Designing a minibinder against a cyanobacterial HAD-IA family hydrolase

A phenylalanine on a helix stands out at the binding site of our target, a HAD-IA family hydrolase from Cyanobacteriota. Leucines and a proline-rich loop extend the nonpolar surface around it, and charged and polar residues line the edges. The binder has 64 residues in three helices. All structures here are computed, and each mutation's effect is inferred from a prediction of the interface rather than measured.

Target sequence: MSNLRLITHIIYDFDGLLLNTEPIHAQVNQTIAARYGKTFDATVRTKVMGRRAQDSAQVIIDVLSLPLTVEEYLAQKDAIIYDLYPAACPMPGAMELTRHFHQAQLPQAIASSSSRRPFQYKTLHYQDWLQLFDLIVLGDDPAIANGKPAPDIFLLAAERLGAVPAHCLVFEDSLAGLFAAKQAGMAVVAVPDPIMDKRLFQAADQVLNSLTEFNPQDWNLPL

Starting binder: MIDFAEWLDFFDDNSEIVLEVLRQLHDAYRSVLEGPGAGPVTPARRADSESAVRAIEAYFERRS

This is the structural model for those sequences.
């Protein structure tokens, strides 16, 4: 049966959903691995997918046997990545979808696990795009006790939008984000990374290969 | 809506991706229950977190 849920507010993840930052992260990790004669490939990438920065660093160090502490790894990452972030491009369909909902006067928010500084570099060239959102909640917001997969960031976004969680539609690319949105009592459209088995996202209300496939009529939203 | 325990039944595959994602989710849920950094945890959130941890641990036991 079709989804009967009334949707009044849209909440988006950012990295890997609106902005294609994964190639930048892969480039940075490969650059560091190469310094030690190692390769950051898809096998290692799947092991770090969805992890927090410190946990990702630990996994990479362990899997590749890098002679670094987590702190040293993160320092090398920070030395490289901020020069690369401004080159990140929107995900296919992201600008079109967000413009569409803005024109339809549907309230929209970003709920990003990014801290303020990385987010500023990622969005350096997209300030006009950010004007389309009624609210931006970042991962370093002091009101967030626990990051995804805990529901905190999504519940905070709904509260600040004045939205009922059951009437929020979340767009997410990650399992942690899917879980966070479901724990918040929200509907979810999942748009997973192509490397992921989409069957992992069966708890989502809809699974798409790309935002370009999203049809507002599936959700009784304006065309 | 599929509850979390039902959702885990779809992962009857020992794919490395599934195991790594579930380890990440398990760590996050344990942090809600045991971590020093969170504010007060409501009884409902605690119950949901405990249920999720039990489901994930049962999944790991089936695959060990």
């Amino acid at each position: 049966m079709s989804n009967l849920r009334l949707i009044t507010h849209i909440i988006y993840d950012f990295d890997g959903l609106l902005l294609n930052t994964e190639p930048i992260h892969a480039q940075v990790n490969q650059t560091i691995a190469a310094r030690y004669g190692k390769t950051f490939d898809a096998t290692v990438r799947t092991k770090v997918m969805g992890r927090r920065a410190q946990d990702s660093a630990q996994v990479i160090i362990d899997v590749l046997s890098l002679p670094l502490t987590v702190e040293e790894y993160l320092a090398q990452k920070d030395a490289i990545i901020y020069d690369l972030y401004p080159a990140a491009c929107p995900m296919p369909g992201a600008m079109e979808l967000t413009r569409h909902f803005h024109q339809a006067q549907l309230p929209q928010a970003i709920a990003s696990s990014s801290s303020r500084r990385p987010f500023q570099y990622k969005t350096l060239h997209y300030q006009d795009w950010l004007q389309l959102f009624d609210l931006i909640v970042l991962g370093d917001d002091p009101a967030i006790a626990n990051g995804k997969p805990a529901p905190d960031i999504f519940l905070l976004a709904a509260e600040r939008l004045g939205a009922v969680p059951a009437h929020c539609l979340v767009f997410e690319d990650s399992l942690a984000g899917l879980f966070a949105a479901k724990q918040a009592g929200m509907a979810v459209v999942a748009v997973p990374d192509p490397i992921m088995d989409k069957r992992l996202f069966q708890a989502a209300d809809q699974v798409l290969n790309s935002l370009t496939e999203f049809n507002p009529q599936d959700w009784n939203l304006p065309l | 809506m599929i509850d979390f325990a039902e959702w885990l039944d779809f992962f009857d595959d020992n794919s490395e991706i599934v195991l790594e994602v579930l380890r990440q989710l398990h760590d996050a849920y344990r942090s809600v229950l045991e971590g020093p950094g969170a504010g007060p945890v409501t009884p409902a959130r605690r119950a949901d977190s405990e249920s999720a941890v039990r489901a994930i641990e049962a999944y790991f036991e089936r695959r060990s």

At the start, the binder's first helix lays Phe4 and Trp7 against that phenylalanine, target Phe179. The second helix crosses target Leu175 and Pro149, and the third supplies a salt bridge. Each design is made from the current lead and compared with it, beginning with this sequence.

1. Q: Is complex formation with the target favoured or disfavoured by F10P+V21I? A: Neither; predicted formation is about the same. In the binder's first helix, Pro10 rests on target Gln202 as the phenylalanine does. In the second, Ile21 keeps valine's contact with target Leu175 and also reaches Pro149 and Phe179. The extra packing brings the pair no net benefit, so the starting binder remains the current lead.

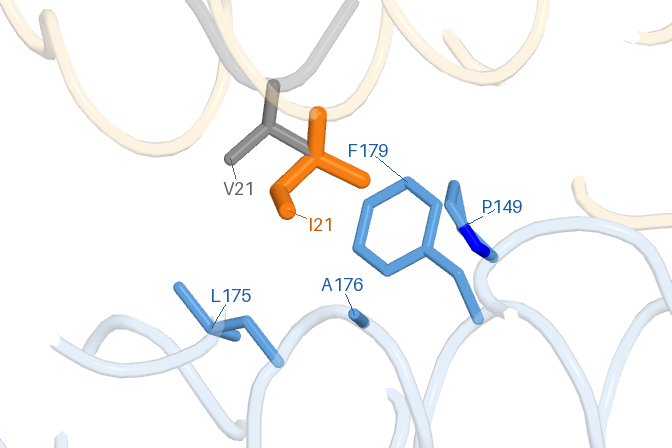
V21I beside target Pro149, Leu175, Ala176 and Phe179, with the old binder laid onto the new pose, the old side chain gray, the new orange and the target's residues blue. Throughout, dashed lines are the polar contacts of just the one model drawn; some don't hold up in repeat predictions, and the text doesn't count them.

2. Q: Is this binder improved by L25Q+D27A? A: It appears not; predicted binding worsens sharply. Both positions lie in the binder's second helix, where Leu25 sits against target Pro149 and Asp27 has no steady partner. The variant cannot be placed reliably, so its contacts are unknown. A polar amide on a nonpolar surface is a plausible cause, though the loss of aspartate may contribute.

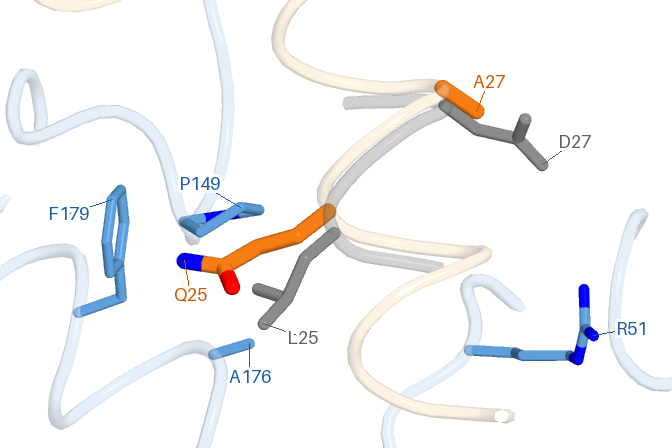
L25Q+D27A laid onto the earlier design's pose, near target Arg51, Pro149, Ala176 and Phe179.

3. Q: With F10Q+V41L, is binding to the target tightened or loosened? A: Greatly tightened, by the look of the prediction. Where binder Phe10 simply leans on target Gln202, Gln10 hydrogen-bonds to it, and its backbone bonds to target Arg199. In the binder's loop, Leu41 grazes target Asn146, whereas valine has no lasting contact. The pose shifts, adding a salt bridge from binder Asp13 to target Arg199. An amide probably suits this polar edge better than a ring, but neither mutation is tested alone. Both are carried forward.

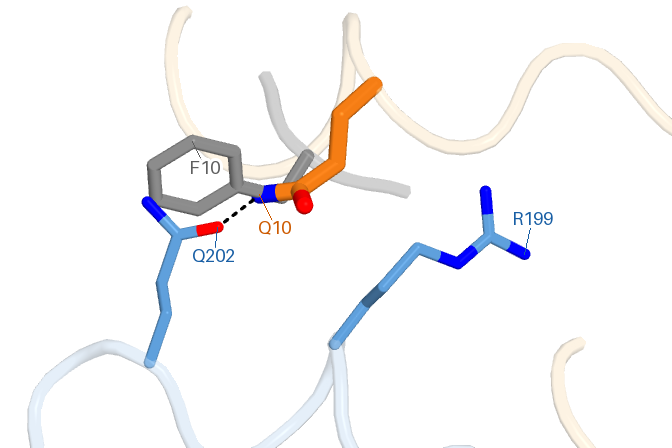
F10Q with target Arg199 and Gln202.

4. Q: Does Y29F favour or disfavour complex formation? A: Neither, as modelled. With or without its hydroxyl, this ring on the binder's second helix lies against target Pro149 and Phe179, which suggests that the hydroxyl is dispensable in this pose. The current lead keeps Tyr29.

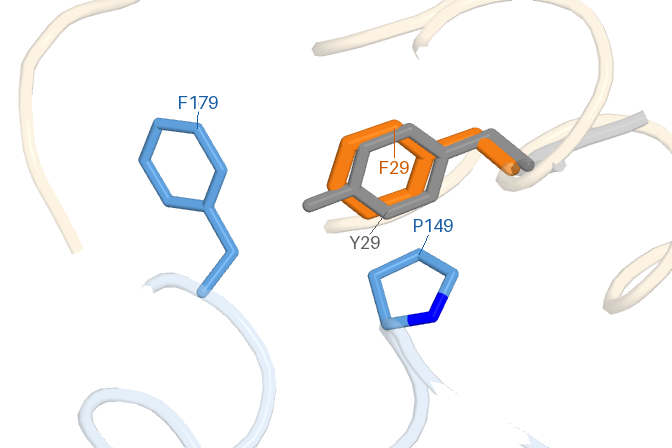
Y29F with target Pro149 and Phe179.

5. Q: Does D13Q+V32L improve the binder? A: Apparently not; computed binding hardly changes. Glutamine at binder loop position 13 gives up the salt bridge to target Arg199. On the second helix, Leu32 adds target Pro149 to valine's contacts with Asn146 and Ala150. A loss and a gain may cancel, or both may be minor. Neither mutation is kept.

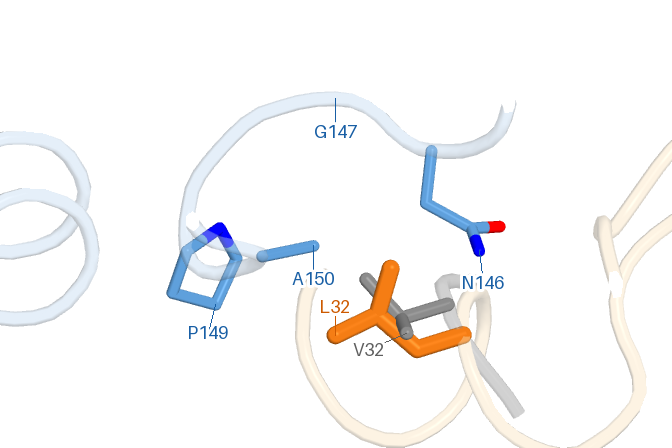
V32L with target Asn146, Gly147, Pro149 and Ala150.

6. Q: With W7I, is binding tightened or loosened? A: Loosened, going by the prediction. From the binder's first helix, Trp7 spans target Leu175, Phe179, Leu200 and Gln202 and hydrogen-bonds to the Leu200 backbone. Isoleucine touches only Leu200 and Gln202, and its side chain cannot donate a hydrogen bond. The broad indole probably helps by bridging separate parts of the nonpolar patch. Trp7 stays.

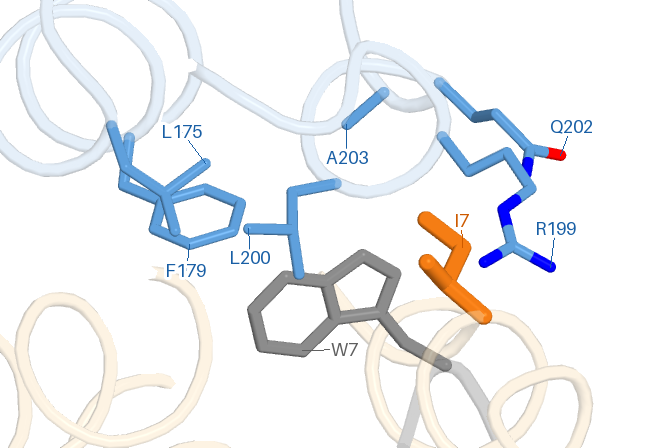
W7I with target Leu175, Phe179, Arg199, Leu200, Gln202 and Ala203.

7. Q: Is complex formation favoured or disfavoured by D27R+Y29L? A: Strongly disfavoured, as computed. In the current lead, second-helix Asp27 forms a salt bridge with target Arg51. Arg27 instead brings a like charge near Arg51, although it pairs with target Asp55. Binder Leu29 holds target Pro149 but loses the ring's contact with Phe179. Repulsion and poorer packing could each be costly, and the pair is dropped.

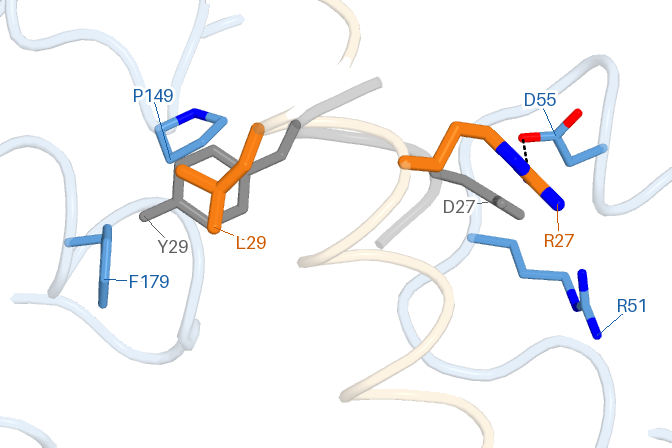
D27R+Y29L with target Arg51, Asp55, Pro149 and Phe179.

8. Q: Is the binder improved by M1Y? A: It seems not; modelled binding worsens. Neither methionine nor tyrosine at the binder's N-terminus makes a steady target contact in this comparison, so the contacts do not explain the result. Met1 is retained.

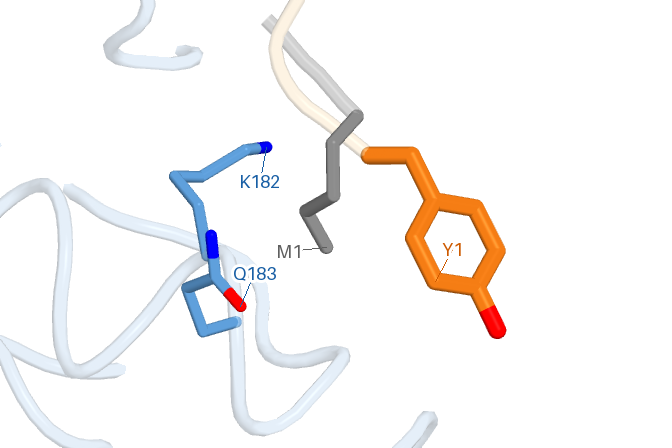
M1Y with target Lys182 and Gln183.

9. Q: Does R45V tighten or loosen binding? A: It tightens it, according to the prediction. Arg45, on the binder's third helix, lies against target Pro151 and forms a salt bridge with Asp152. Valine gives up that bridge, keeps Pro151 and picks up target Gln183. A compact side chain may fit here with less loss of freedom than a long, flexible one, and a salt bridge competing with water often earns little. R45V joins the current lead.

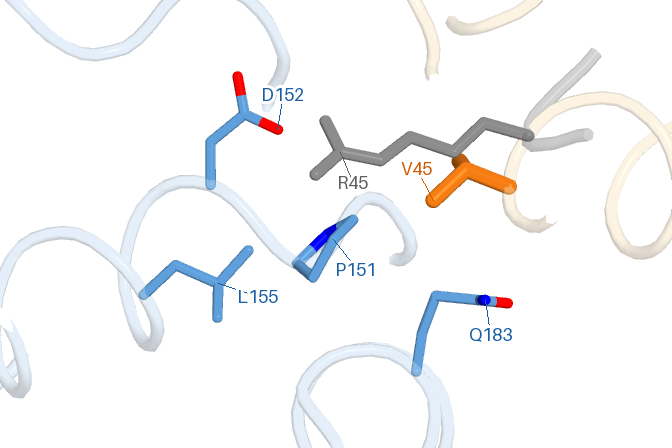
R45V with target Pro151, Asp152, Leu155 and Gln183.

10. Q: Is formation of the complex favoured or disfavoured by A38F+G39Y? A: Heavily disfavoured, in the prediction. In the binder's loop, Ala38 brushes target Asn146 and the Gly39 backbone hydrogen-bonds to it. Phe38 finds no steady partner, while Tyr39 settles on target Ala145 without that bond. The loop may depend on glycine's flexibility or lack room for two rings. Both mutations are set aside.

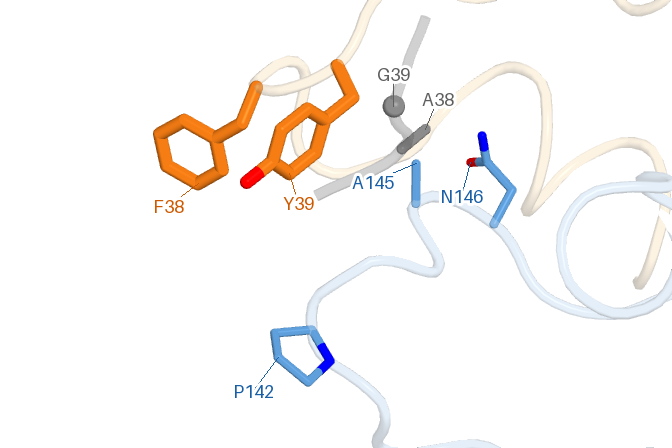
A38F+G39Y with target Pro142, Ala145 and Asn146.

11. Q: Does I2P+V18K make a better binder? A: It appears not; expected binding weakens. Near the binder's N-terminus, Pro2 keeps isoleucine's contact with target Phe179 but loses Ala203. On the second helix, Val18 touches target Asp197 and Leu200; Lys18 retains Leu200 and brings positive charge close to target Arg199. Lost packing, repulsion or both could be responsible. The current lead stands.

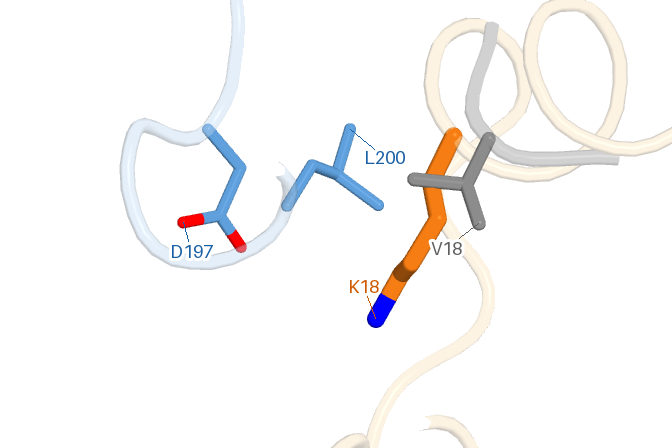
V18K with target Asp197 and Leu200.

12. Q: With F4M+L25F, is binding tightened or loosened? A: Much loosened, as modelled. Binder Met4 still meets target Phe179, and binder Phe25 adds target Pro149 and Ala176 to leucine's contacts with Leu175 and Phe179. Yet binder Gln10 loses its hydrogen bonds to target Arg199 and Gln202. The larger residue at 25 may lever the binder out of position, though losing the ring at 4 could also matter. Neither is kept.

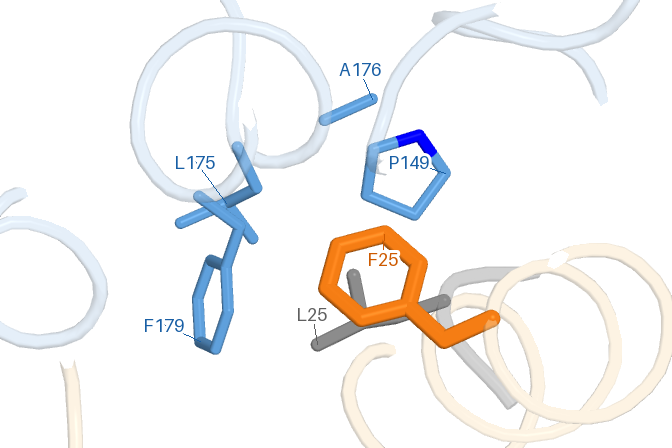
L25F with target Pro149, Leu175, Ala176 and Phe179.

13. Q: Is complex formation favoured or disfavoured by Y29R? A: It is predicted to be strongly disfavoured. Binder Tyr29 rests on target Pro149 in the current lead, while the arginine variant has no dependable placement to inspect. A flexible, charged side chain is presumably a poor substitute for a ring on this nonpolar surface. Tyr29 stays.

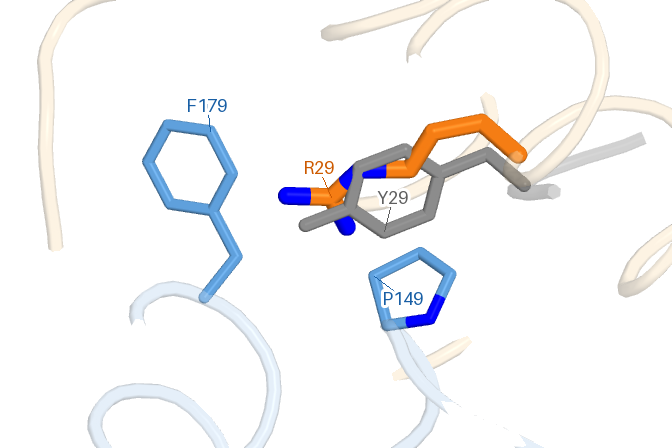
Y29R with target Pro149 and Phe179.

14. Q: Is this binder improved by D48H? A: It appears not; predicted binding stays level. From the binder's third helix, aspartate and histidine both touch target Gln183 and hydrogen-bond to it. That partner is a neutral amide, so negative charge seems unnecessary. The current lead retains Asp48.

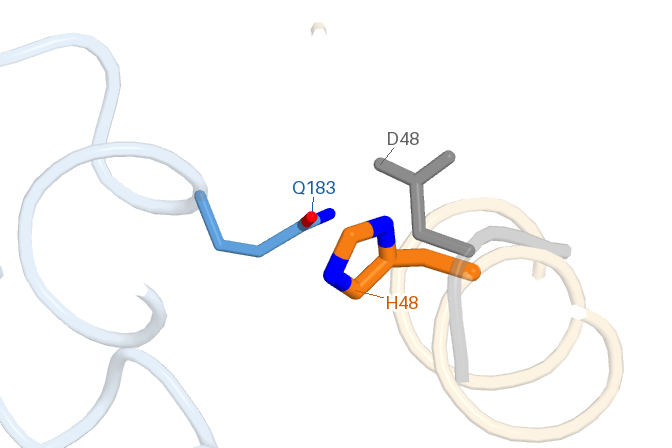
D48H with target Gln183.

15. Q: With V21A+P40K, is binding tightened or loosened? A: Tightened, as computed. Binder Val21 touches target Leu175, Met196 and Leu200, and alanine keeps only Leu200. In the binder's loop, Pro40 skims target Asn146, whereas Lys40 lies against Ala145. Asn146 now bonds to the backbone of binder Gly37 in place of Gly39 and gains packing from binder Val32 and Leu41. The loop may seat better, or alanine may let the second helix settle; we cannot separate the two. Both enter the current lead.

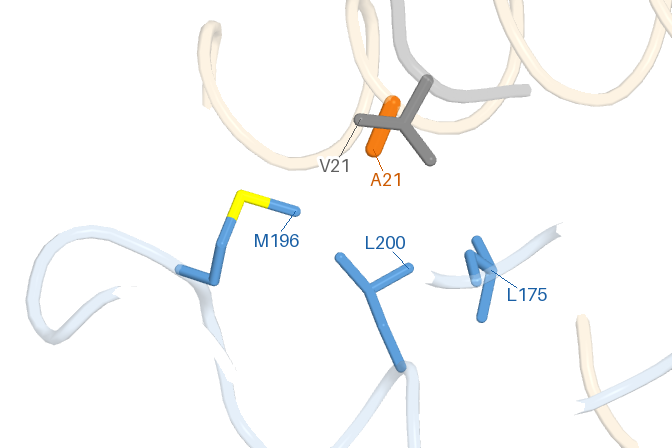
V21A with target Leu175, Met196 and Leu200.

16. Q: Does V18M+V32Q favour or disfavour complex formation? A: It disfavours it, in the prediction. Binder Met18 keeps target Asp197 and adds Leu200. Binder Gln32 trades valine's packing on target Asn146 and Ala150 for contact with Pro149 and hydrogen bonds to the backbone of Gly147, Lys148 and Ala150. Meanwhile, binder Met1 and Ile2 lose contacts. The new bonds may not repay the cost of stripping water from an amide, but either mutation could be responsible. Both are dropped.

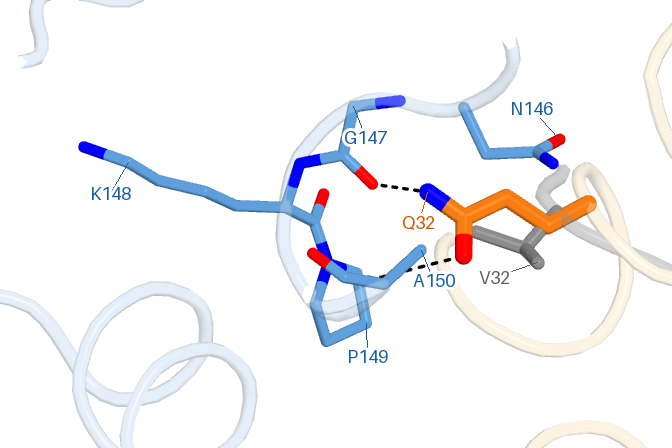
V32Q with target Asn146, Gly147, Lys148, Pro149 and Ala150.

17. Q: Does Y29W improve the binder? A: Seemingly not; modelled binding is much the same. Binder Trp29 keeps tyrosine's contact with target Pro149 and also reaches Phe179. Elsewhere, binder Trp7 gains hydrogen bonds to the target backbone but leaves target Leu175, and binder Asp13 loses its salt bridge. The larger ring appears to fit, with gains and losses perhaps balancing. The current lead is unchanged.

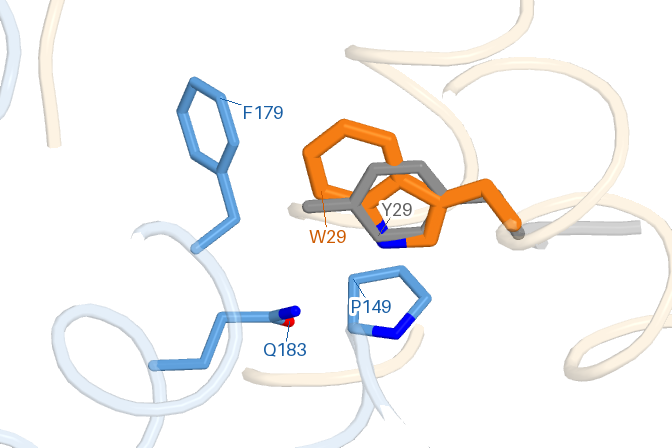
Y29W with target Pro149, Phe179 and Gln183.

The best overall is design 15, which carries F10Q+V21A+P40K+V41L+R45V. Its interface is modelled with confidence, and it is predicted to bind far better than the start.

Final binder: MIDFAEWLDQFDDNSEIVLEALRQLHDAYRSVLEGPGAGKLTPAVRADSESAVRAIEAYFERRS

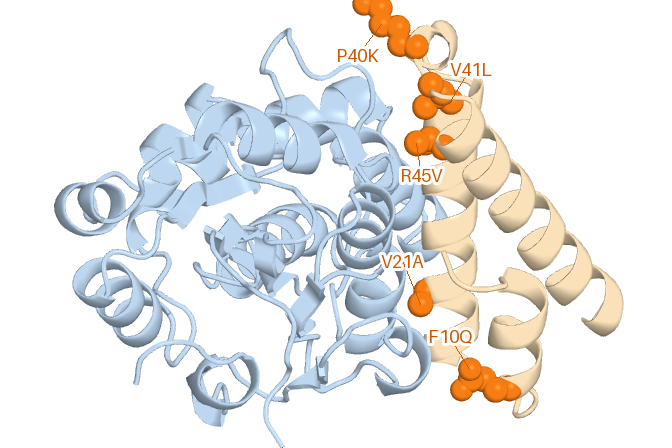
The whole final complex, with the target pale blue, the binder pale orange and the side chains that differ from the start as orange spheres.

So what does this target want? On the nonpolar surface formed by its Pro149, Leu175, Phe179 and Leu200, the predictions favour tryptophan at binder position 7 and an aromatic ring at 29, where tyrosine, phenylalanine and tryptophan serve about equally. They also lean towards binder Leu25, Val18 and a nonpolar residue at 32, although that evidence comes from paired mutations.

Around the edges, the favoured design offers Gln10 to target Arg199 and Gln202, and acidic Glu20 and Asp27 to target Arg51. Its loop follows target Ala145 and Asn146. On its third helix, valine is preferred to arginine at 45, and either aspartate or histidine at 48 can bond to target Gln183.

The predictions argue against shrinking binder Trp7 to isoleucine, or placing arginine at 29 or tyrosine at 1. More tentatively, they discourage positive charge beside target Arg51 or Arg199, a polar or bulkier residue at binder position 25, and rings at 38 and 39. Added contacts alone do not ensure better predicted binding, so judge each mutation by what happens across the whole interface.